The surface this binder covers is mostly helical: a stretch of aliphatic and aromatic side chains, dotted with polar groups and bordered by a beta strand. It belongs to a bacterial Bro-N domain-containing protein, and the sequence here may be just one domain of it.

Target sequence: MPTKPETFFVGKDVALALGDSKPENAISTHVDIEDKTTTLIQGTGSNYKSKVVIINESGLYSLILSSKLPQAKAFKRWVTSEVLPQIRQTGG

Starting minibinder, 90 residues: MSIEEFIEWLKENPDEILSKLEEFGKEQVKKAKSKEEKQNVRLFFALLVILVYAVNKDPEEASRVAEHLAESGSFPPVIVPLEEEEEEEN

Folding the sequences together gives this model.
């Protein structure tokens, strides 16, 4: 099977965008160890690399589900009450 | 029901879920009362769109959406390494 590179996101930036004041705690609490790792990323305007925690698509989803934003709550309710039941009824 | 079931569904129906997300997101933006609330709603659904592209192993499109949002000031910059592995001096 051909394998495409996976997309990763800087966990701190995602958590901050989701309104978390403590992004490291959000990642530690809500993202499983299989969905995150530490890597080296070159900082903006610098030749130095920094260690950052990155998350994959499952980790991004976990942070979205843990979000306290009103739109995140509306999304979670929409998924569980409309999207997933339609999938079970239509295709099983 | 689990997150894994939802993610597998995203992999099977990317165009359908993108359409549903767009419609649902527009409805949520209309319900928001202030400009700041509308912007927060748009940001959240942009993250969902990026997730759908990432799950479908289309990192180029996910990066393009993230960069576009970062340039507009709606989303903090997200670094999406493709295959970051080597020495830069090489």
């Amino acid at each position: 099977m051909p394998t495409k590179p996976e997309t990763f996101f800087v966990g701190k930036d995602v958590a901050l965008a989701l309104g978390d004041s403590k992004p490291e705690n959000a990642i530690s609490t809500h993202v499983d160890i299989e969905d995150k790792t530490t890597t080296l990323i070159q900082g903006t305007g610098s030749n130095y690399k920094s260690k950052v925690v990155i998350i994959n698509e499952s980790g991004l989803y976990s942070l979205i589900l843990s979000s306290k934003l009103p739109q995140a709550k509306a999304f979670k309710r929409w998924v569980t009450s409309e999207v997933l039941p339609q999938i079970r009824q239509t295709g099983g | 029901m689990s997150i894994e079931e939802f993610i597998e569904w995203l992999k099977e129906n990317p165009d359908e879920i993108l359409s549903k997300l767009e419609e649902f997101g527009k409805e949520q933006v209309k319900k928001a009362k202030s400009k700041e609330e509308k912007q927060n709603v748009r940001l959240f659904f942009a993250l969902l769109v990026i997730l759908v592209y990432a799950v479908n192993k289309d990192p180029e499109e996910a990066s393009r959406v993230a960069e576009h949002l970062a340039e507009s000031g709606s989303f903090p910059p997200v670094i999406v390494p493709l295959e970051e592995e080597e020495e830069e001096e090489n």

All structures and binding effects here come from a computer model, and none is measured. Each mutant is made from the incumbent, the best design so far. Edited residues always belong to the binder.

## Mutant 1: Q28M

Gln28, in helix 2, grazes target Ala74. Would Q28M make a stronger or a weaker candidate?

Prediction: Neither; it seems equivalent, and the incumbent stays. Methionine rests against target Gln71, while binder Ile7 loses target Tyr61, perhaps an even trade.

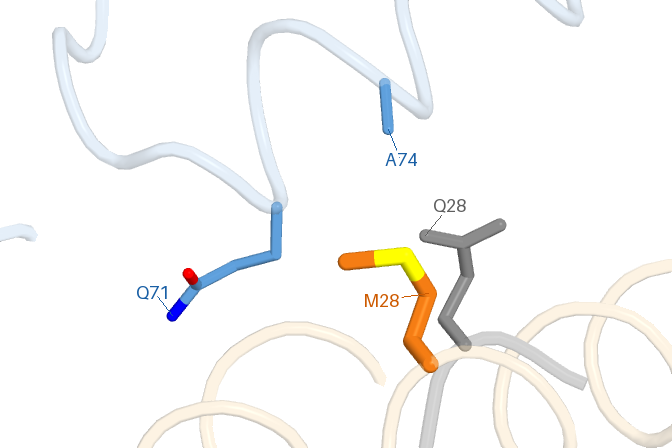
Q28M beside target Gln71 and Ala74, with the old side chain gray, the new one orange and target residues blue. Here and below, any dashes link polar atoms that lie close in one sampled model; a bond that most other predictions lack is treated as absent in the text.

## Mutant 2: L43I

Leu43, in helix 3, lies against target Ala17. What is the net effect of L43I on binding?

Prediction: A net gain, making this the incumbent. Isoleucine keeps the same partner, and binder Lys57 gains a salt bridge to target Glu57. Branching nearer the backbone may fit better beside the small alanine.

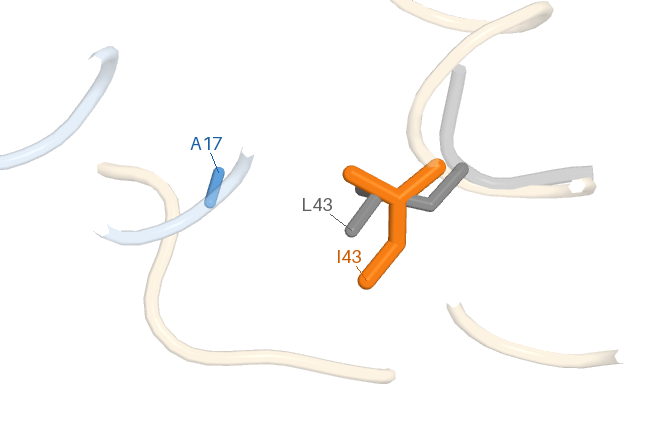
L43I beside target Ala17.

## Mutant 3: I3L, F44V, L51Y, E86Y

Ile3 touches target Tyr61, while Glu86, in the tail, has no lasting partner. In helix 3, Phe44 sits among target Leu18, Ile64, Gln71, Ala72 and Phe75, and Leu51 meets target Glu57, Leu60 and Tyr61. True or false: these four edits favor binding?

Prediction: False; they disfavor it and are dropped. The model cannot place the binder reliably. Valine may underfill one site or tyrosine crowd the other, but their effects cannot be separated.

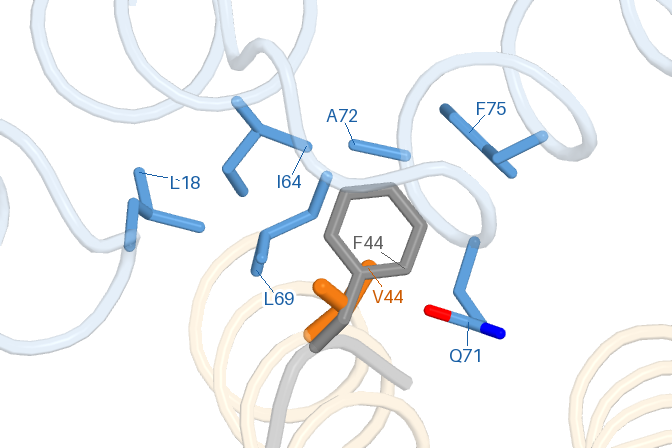
F44V among target Leu18, Ile64, Gln71, Ala72 and Phe75.

## Mutant 4: F75H, P77I, V80I

In a binder loop, Phe75 touches target Ala17 and Pro77 has no regular contact. Val80, on the following strand, brushes target Glu6. How does the mutant compare in predicted affinity?

Prediction: It outperforms the incumbent and replaces it. His75 touches target Leu16 and hydrogen-bonds to target Asp13, as does the backbone of binder Val78. Ile77 covers target Asp13 and Ala17, and Ile80 pairs backbones with target Phe8. Closer pairing along the target's strand plausibly contributes.

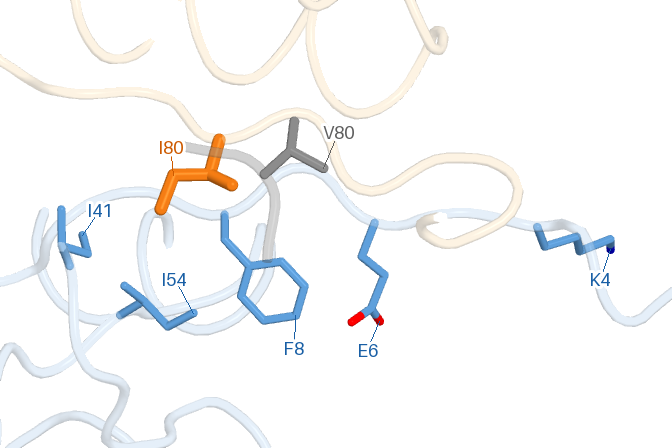
V80I near target Glu6, Phe8, Ile41 and Ile54.

## Mutant 5: E4K, F24Q

Glu4 has no lasting partner, while Phe24, in helix 2, lies against target Ala74, Phe75 and Trp78. Is this mutant a stronger or a weaker candidate?

Prediction: Neither, it seems, so the incumbent stays. Neither new residue holds a contact, and binder Leu21 loses target Trp78. The ring at position 24 appears dispensable.

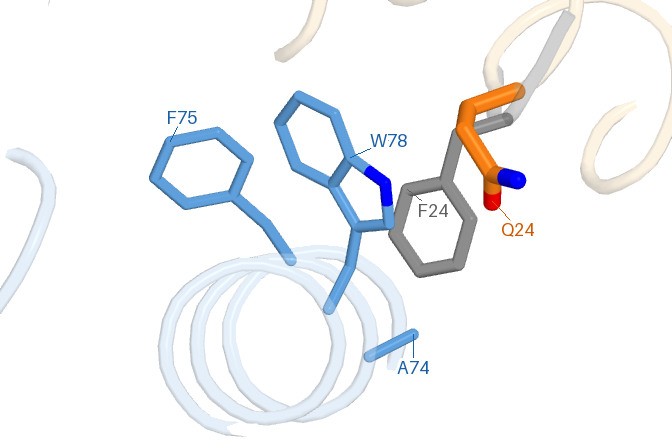
F24Q beside target Ala74, Phe75 and Trp78.

## Mutant 6: M1Y, Q28W, H75F, I77N

Met1 touches target Leu84, Gln28 skims target Gln71 and Ala74, and His75 and Ile77 both engage target Asp13. What is the net effect of replacing all four?

Prediction: A net loss in binding, and the edits are dropped. Tyr1 adds target Thr80, and Trp28 covers target Pro70, Gln71 and Ala74. However, binder Phe75 disengages and Asn77 makes only glancing contact. Loosening this loop may outweigh the added aromatic packing.

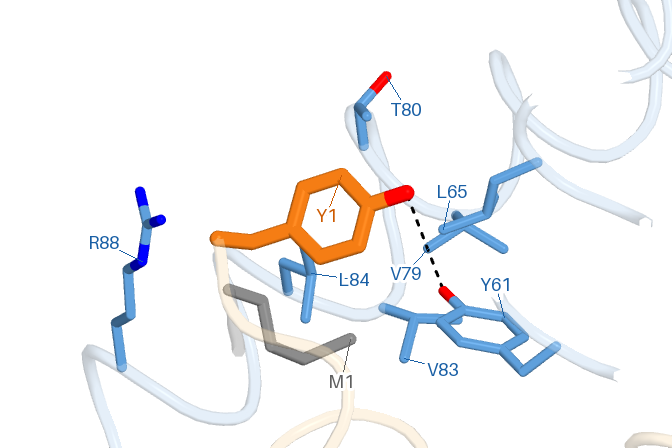
M1Y near target Tyr61, Thr80, Val83 and Leu84.

## Mutant 7: F6R, V78R

Phe6 touches target Tyr61 and Phe75, while the backbone of Val78 hydrogen-bonds to target Val10 and Asp13. True or false: arginine at both loop positions favors binding?

Prediction: True, and both are carried forward. Arg6 lies along target Tyr61 and Leu65. Arg78 keeps the backbone bonds and adds a salt bridge to target Asp13, which binder His75 releases. That charge pairing is a plausible contributor, though neither edit is tested alone.

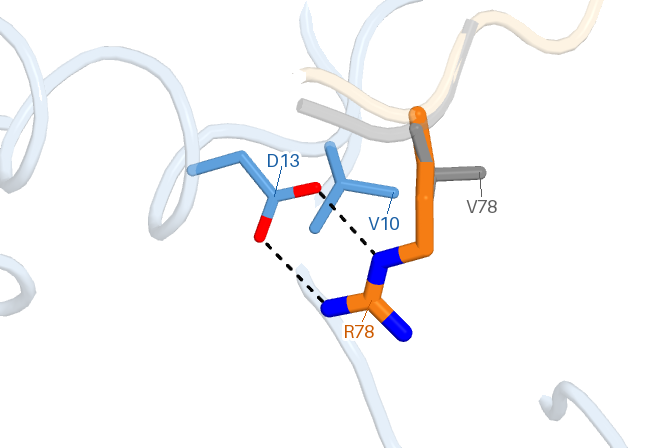
V78R beside target Val10 and Asp13.

## Mutant 8: L10K, A54I

Leu10, in helix 1, contacts target Tyr61, and Ala54, in helix 3, sits against target Thr7 and Glu57. How does the mutant's predicted affinity compare?

Prediction: It falls far short, and the incumbent stays. Ile54 keeps its partners, but the binder shifts, and its residues 3, 6, 7 and 10 all lose target Tyr61. A charge in a packed site, extra bulk at 54, or both could be responsible.

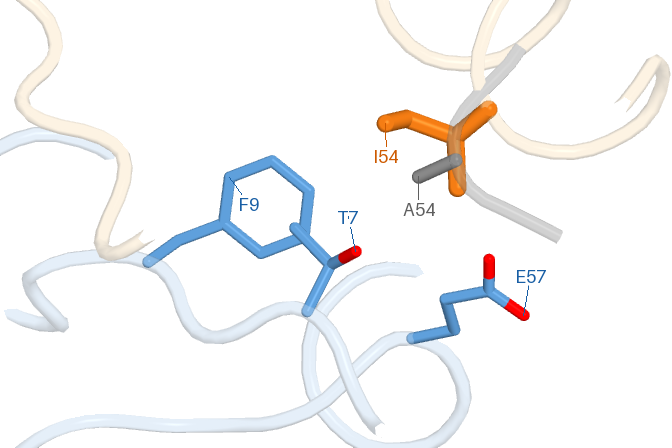
A54I beside target Thr7, Phe9 and Glu57.

## Mutant 9: L47A

Leu47, midway along helix 3, contacts target Leu18 and Ile64. Would L47A be a stronger or a weaker candidate?

Prediction: Far weaker, it seems, and it is discarded. No dependable binding arrangement emerges. Alanine is probably too short to reach these partners, leaving a hole in the hydrophobic core of the interface.

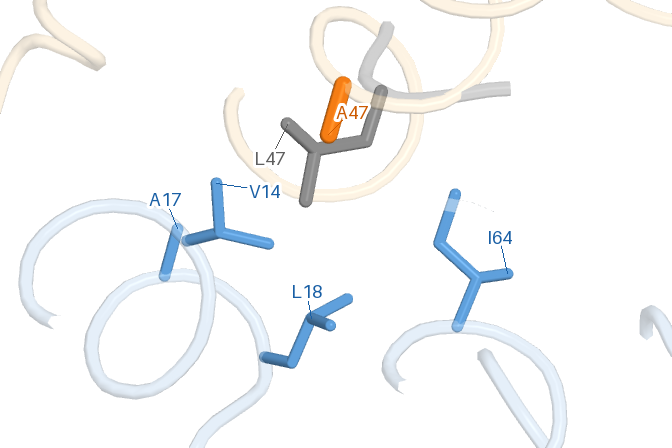
L47A near target Val14, Ala17, Leu18 and Ile64.

## Mutant 10: L21I, Q28V, L48K

In helix 2, Leu21 meets target Phe75 and Trp78, and Gln28 grazes target Gln71 and Ala74. Leu48, in helix 3, touches target Ile64 and Phe75. What do these edits do to binding overall?

Prediction: A large net loss, so none is kept. The model finds no convincing complex. Burying lysine's charge against hydrophobic residues is a likely cause, though the other edits may contribute.

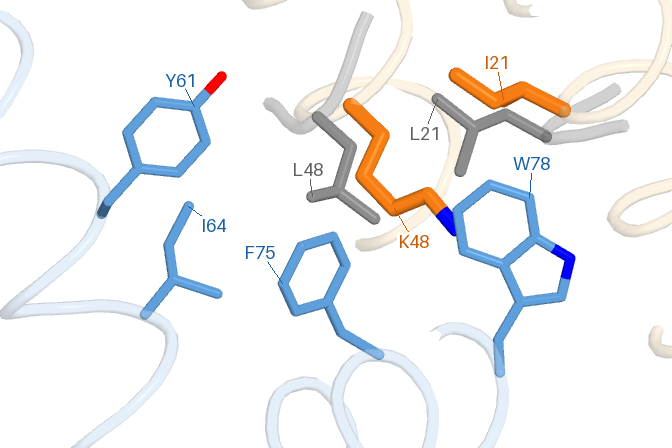
L48K and L21I near target Tyr61, Ile64, Phe75 and Trp78.

## Mutant 11: M1V, N40Y, E83Q

Met1 touches target Leu84, Asn40 in helix 3 has a backbone hydrogen bond with target Gln71, and Glu83 has no lasting contact. True or false: these edits favor binding?

Prediction: False; binding is about the same, and the incumbent stays. Tyr40 keeps the bond and reaches target Leu18, Gly19 and Leu69. Meanwhile Val1 disengages and binder Phe44 loses target Leu18, so the changes may cancel.

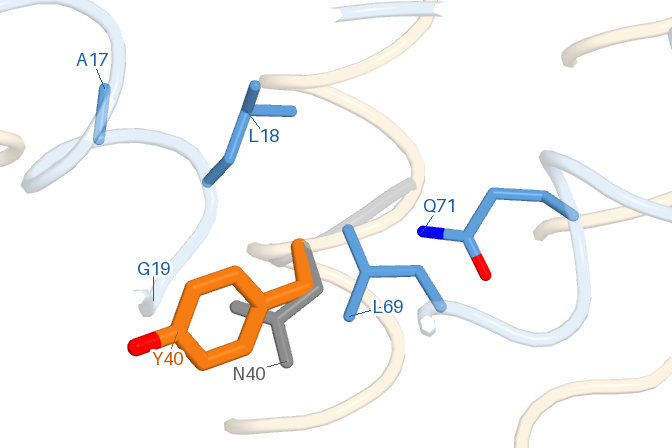
N40Y near target Leu18, Gly19, Leu69 and Gln71.

## Mutant 12: E83Q

Glu83 follows the binder's strand and has no regular partner. How does E83Q alone compare in predicted affinity?

Prediction: It closely matches the incumbent and is not kept. Glutamine also finds no partner, suggesting that this charge matters little.

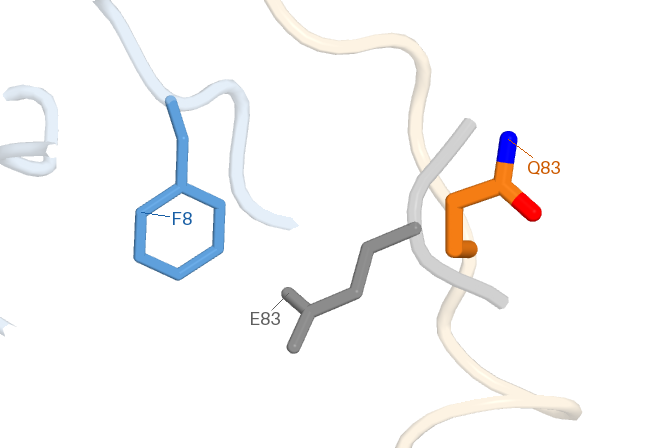
E83Q with target Phe8.

## Mutant 13: R6Q, E16P, L21F, L48K

Arg6 lies on target Tyr61 and Leu65, and Glu16, in helix 2, brushes target Gln86. Leu21 and Leu48 share target Phe75. Is this mutant a stronger or a weaker candidate?

Prediction: Far weaker, it seems, and the incumbent stays. The binder's placement becomes uncertain. Lysine at 48 is again a suspect, but position 21 also changes both times, and proline could disturb helix 2.

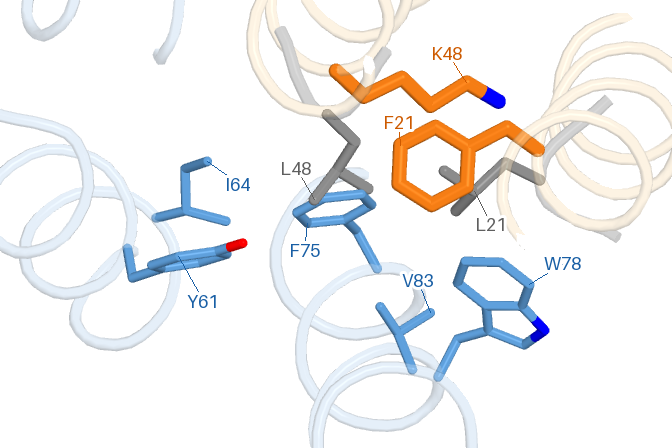
L21F and L48K near target Ile64, Phe75, Trp78 and Val83.

## Mutant 14: I3P, F24Q, P81I, E83P

Ile3 touches target Ser58 and Tyr61, and Phe24 meets target Ala74, Phe75 and Trp78. Pro81, in the strand, and Glu83 lack regular partners. What is the net effect on binding?

Prediction: A net gain, giving a new incumbent. Ile81 settles against target Pro5 and Thr7, Gln24 retains only target Trp78, and both new prolines make light contact. Binder Glu4 gains a backbone hydrogen bond with target Tyr61 and touches target Val79 and Thr80. Isoleucine suits a strand better than proline, which may help, as may the rearranged N-terminal contacts.

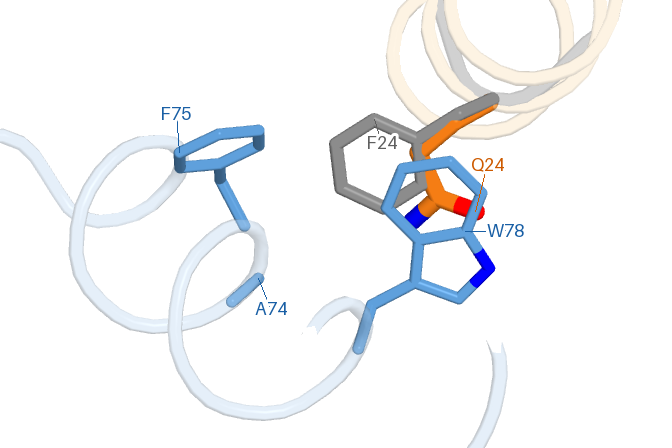
F24Q with target Ala74, Phe75 and Trp78.

## Mutant 15: K20E, F44M, V55L, I79S

Lys20, in helix 2, lies across target Trp78 and Val83 and hydrogen-bonds to target Gln86. Phe44 fills the site around target Ile64, Val55 meets target Glu57, and Ile79 covers target Phe9. True or false: these edits favor binding?

Prediction: False; they strongly disfavor it and are dropped. The model settles on no reliable complex. Reversing a charge, losing a ring and making the strand more polar could each contribute.

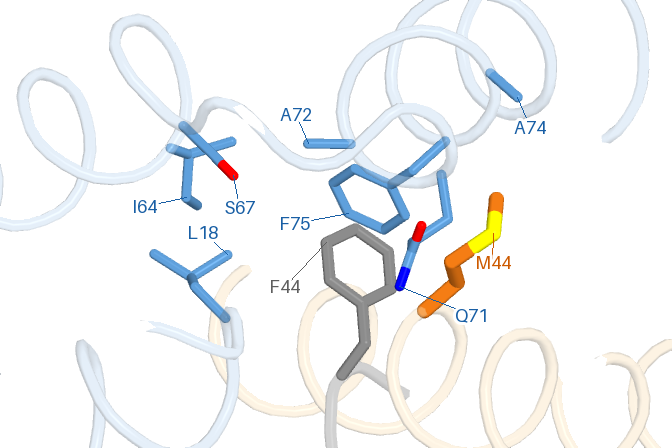
F44M among target Leu18, Ile64, Gln71 and Phe75.

## Mutant 16: E4P, F44K

Glu4 engages target Tyr61, Val79 and Thr80, while Phe44 nestles among target Leu18, Ile64, Gln71, Ala72 and Phe75. How does this pair of edits compare in predicted affinity?

Prediction: It falls far short and is discarded. Pro4 disengages, Lys44 only grazes target Gln71, and binder Trp9 loses target Tyr61 and Phe75. Valine, methionine and lysine at 44 all appear in losing mutants, suggesting that the pocket prefers a ring, although each comes with other edits.

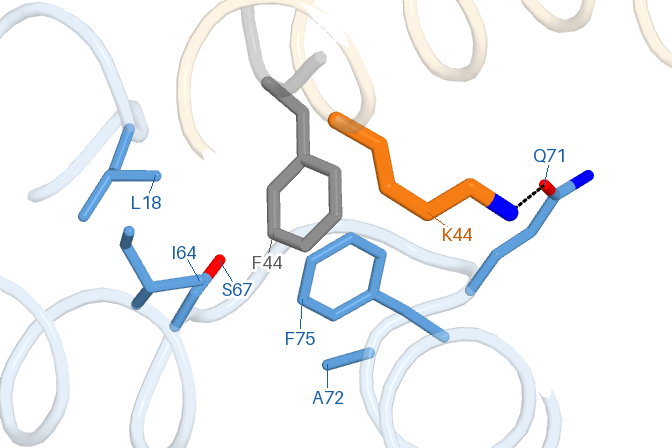
F44K among target Leu18, Ile64, Gln71 and Phe75.

## Mutant 17: L47A

In the current incumbent, Leu47 still touches target Leu18 and Ile64. Is L47A a stronger or a weaker candidate in this background?

Prediction: Far weaker again, it seems, so leucine stays. Ala47 loses contact, the binder shifts, and its Glu4 leaves the target. Leu47 apparently helps seat the whole binder.

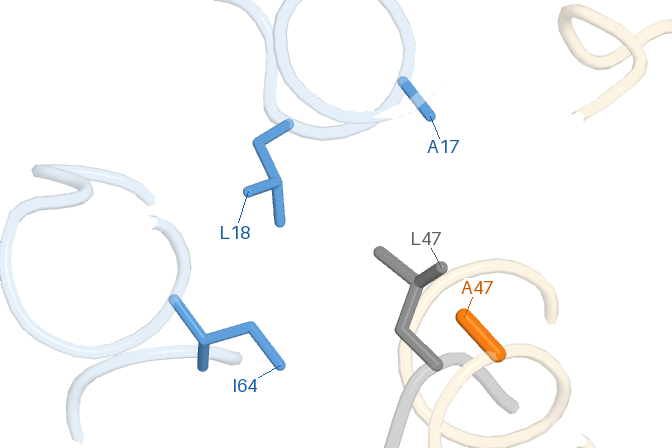
L47A near target Ala17, Leu18 and Ile64.

## Mutant 18: E27A, G73S

Neither Glu27, in helix 2, nor Gly73, in helix 4, has a regular target partner. What is the net effect of editing both?

Prediction: A net gain in binding, and both are kept. Neither new residue engages the target and some packing elsewhere is lost, so the contacts do not explain this result.

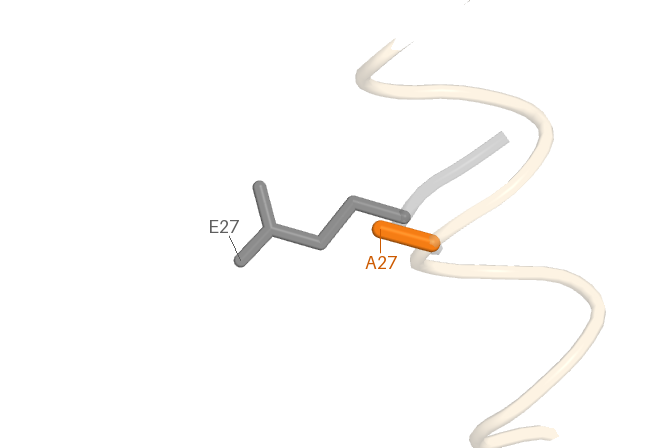
E27A, with no target residue close enough to draw.

## The resulting design

Mutant 18 is the best overall and is predicted to bind far better than the start. It also inherits the edits of mutants 2, 4, 7 and 14.

Final sequence: MSPEERIEWLKENPDEILSKLEEQGKAQVKKAKSKEEKQNVRIFFALLVILVYAVNKDPEEASRVAEHLAESSSHPIRIIILPEEEEEEN

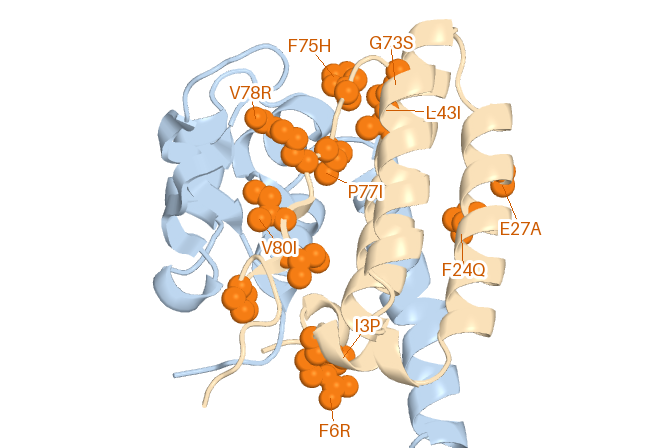
The final complex, with the target pale blue, the binder pale orange and side chains that differ from the start as orange spheres.

## What this target wants

The predictions favor a hydrophobic face on binder helix 3, with Phe44, Leu47, Leu48 and Leu51 covering target Leu18, Tyr61, Ile64 and Phe75. The evidence is firmest for Leu47, the only one of these edited alone. Nearby, isoleucine is preferred to leucine at 43, and binder Trp9 and Leu21 extend the packing around target Phe75.

They also favor a binder loop and strand that pair backbones with target Glu6, Phe8 and Val10. Here the best design has isoleucines at 77 and 79 through 81, plus Arg78 opposite target Asp13, though the edits in this stretch succeed in groups.

The predictions argue against shrinking Leu47 and, less directly, against removing the ring at 44, placing lysine at 48, or combining lysine at 10 with extra bulk at 54. Binder positions 24 and 83 look tolerant, and larger side chains at 28 or 40 add contacts without any evident gain in predicted binding.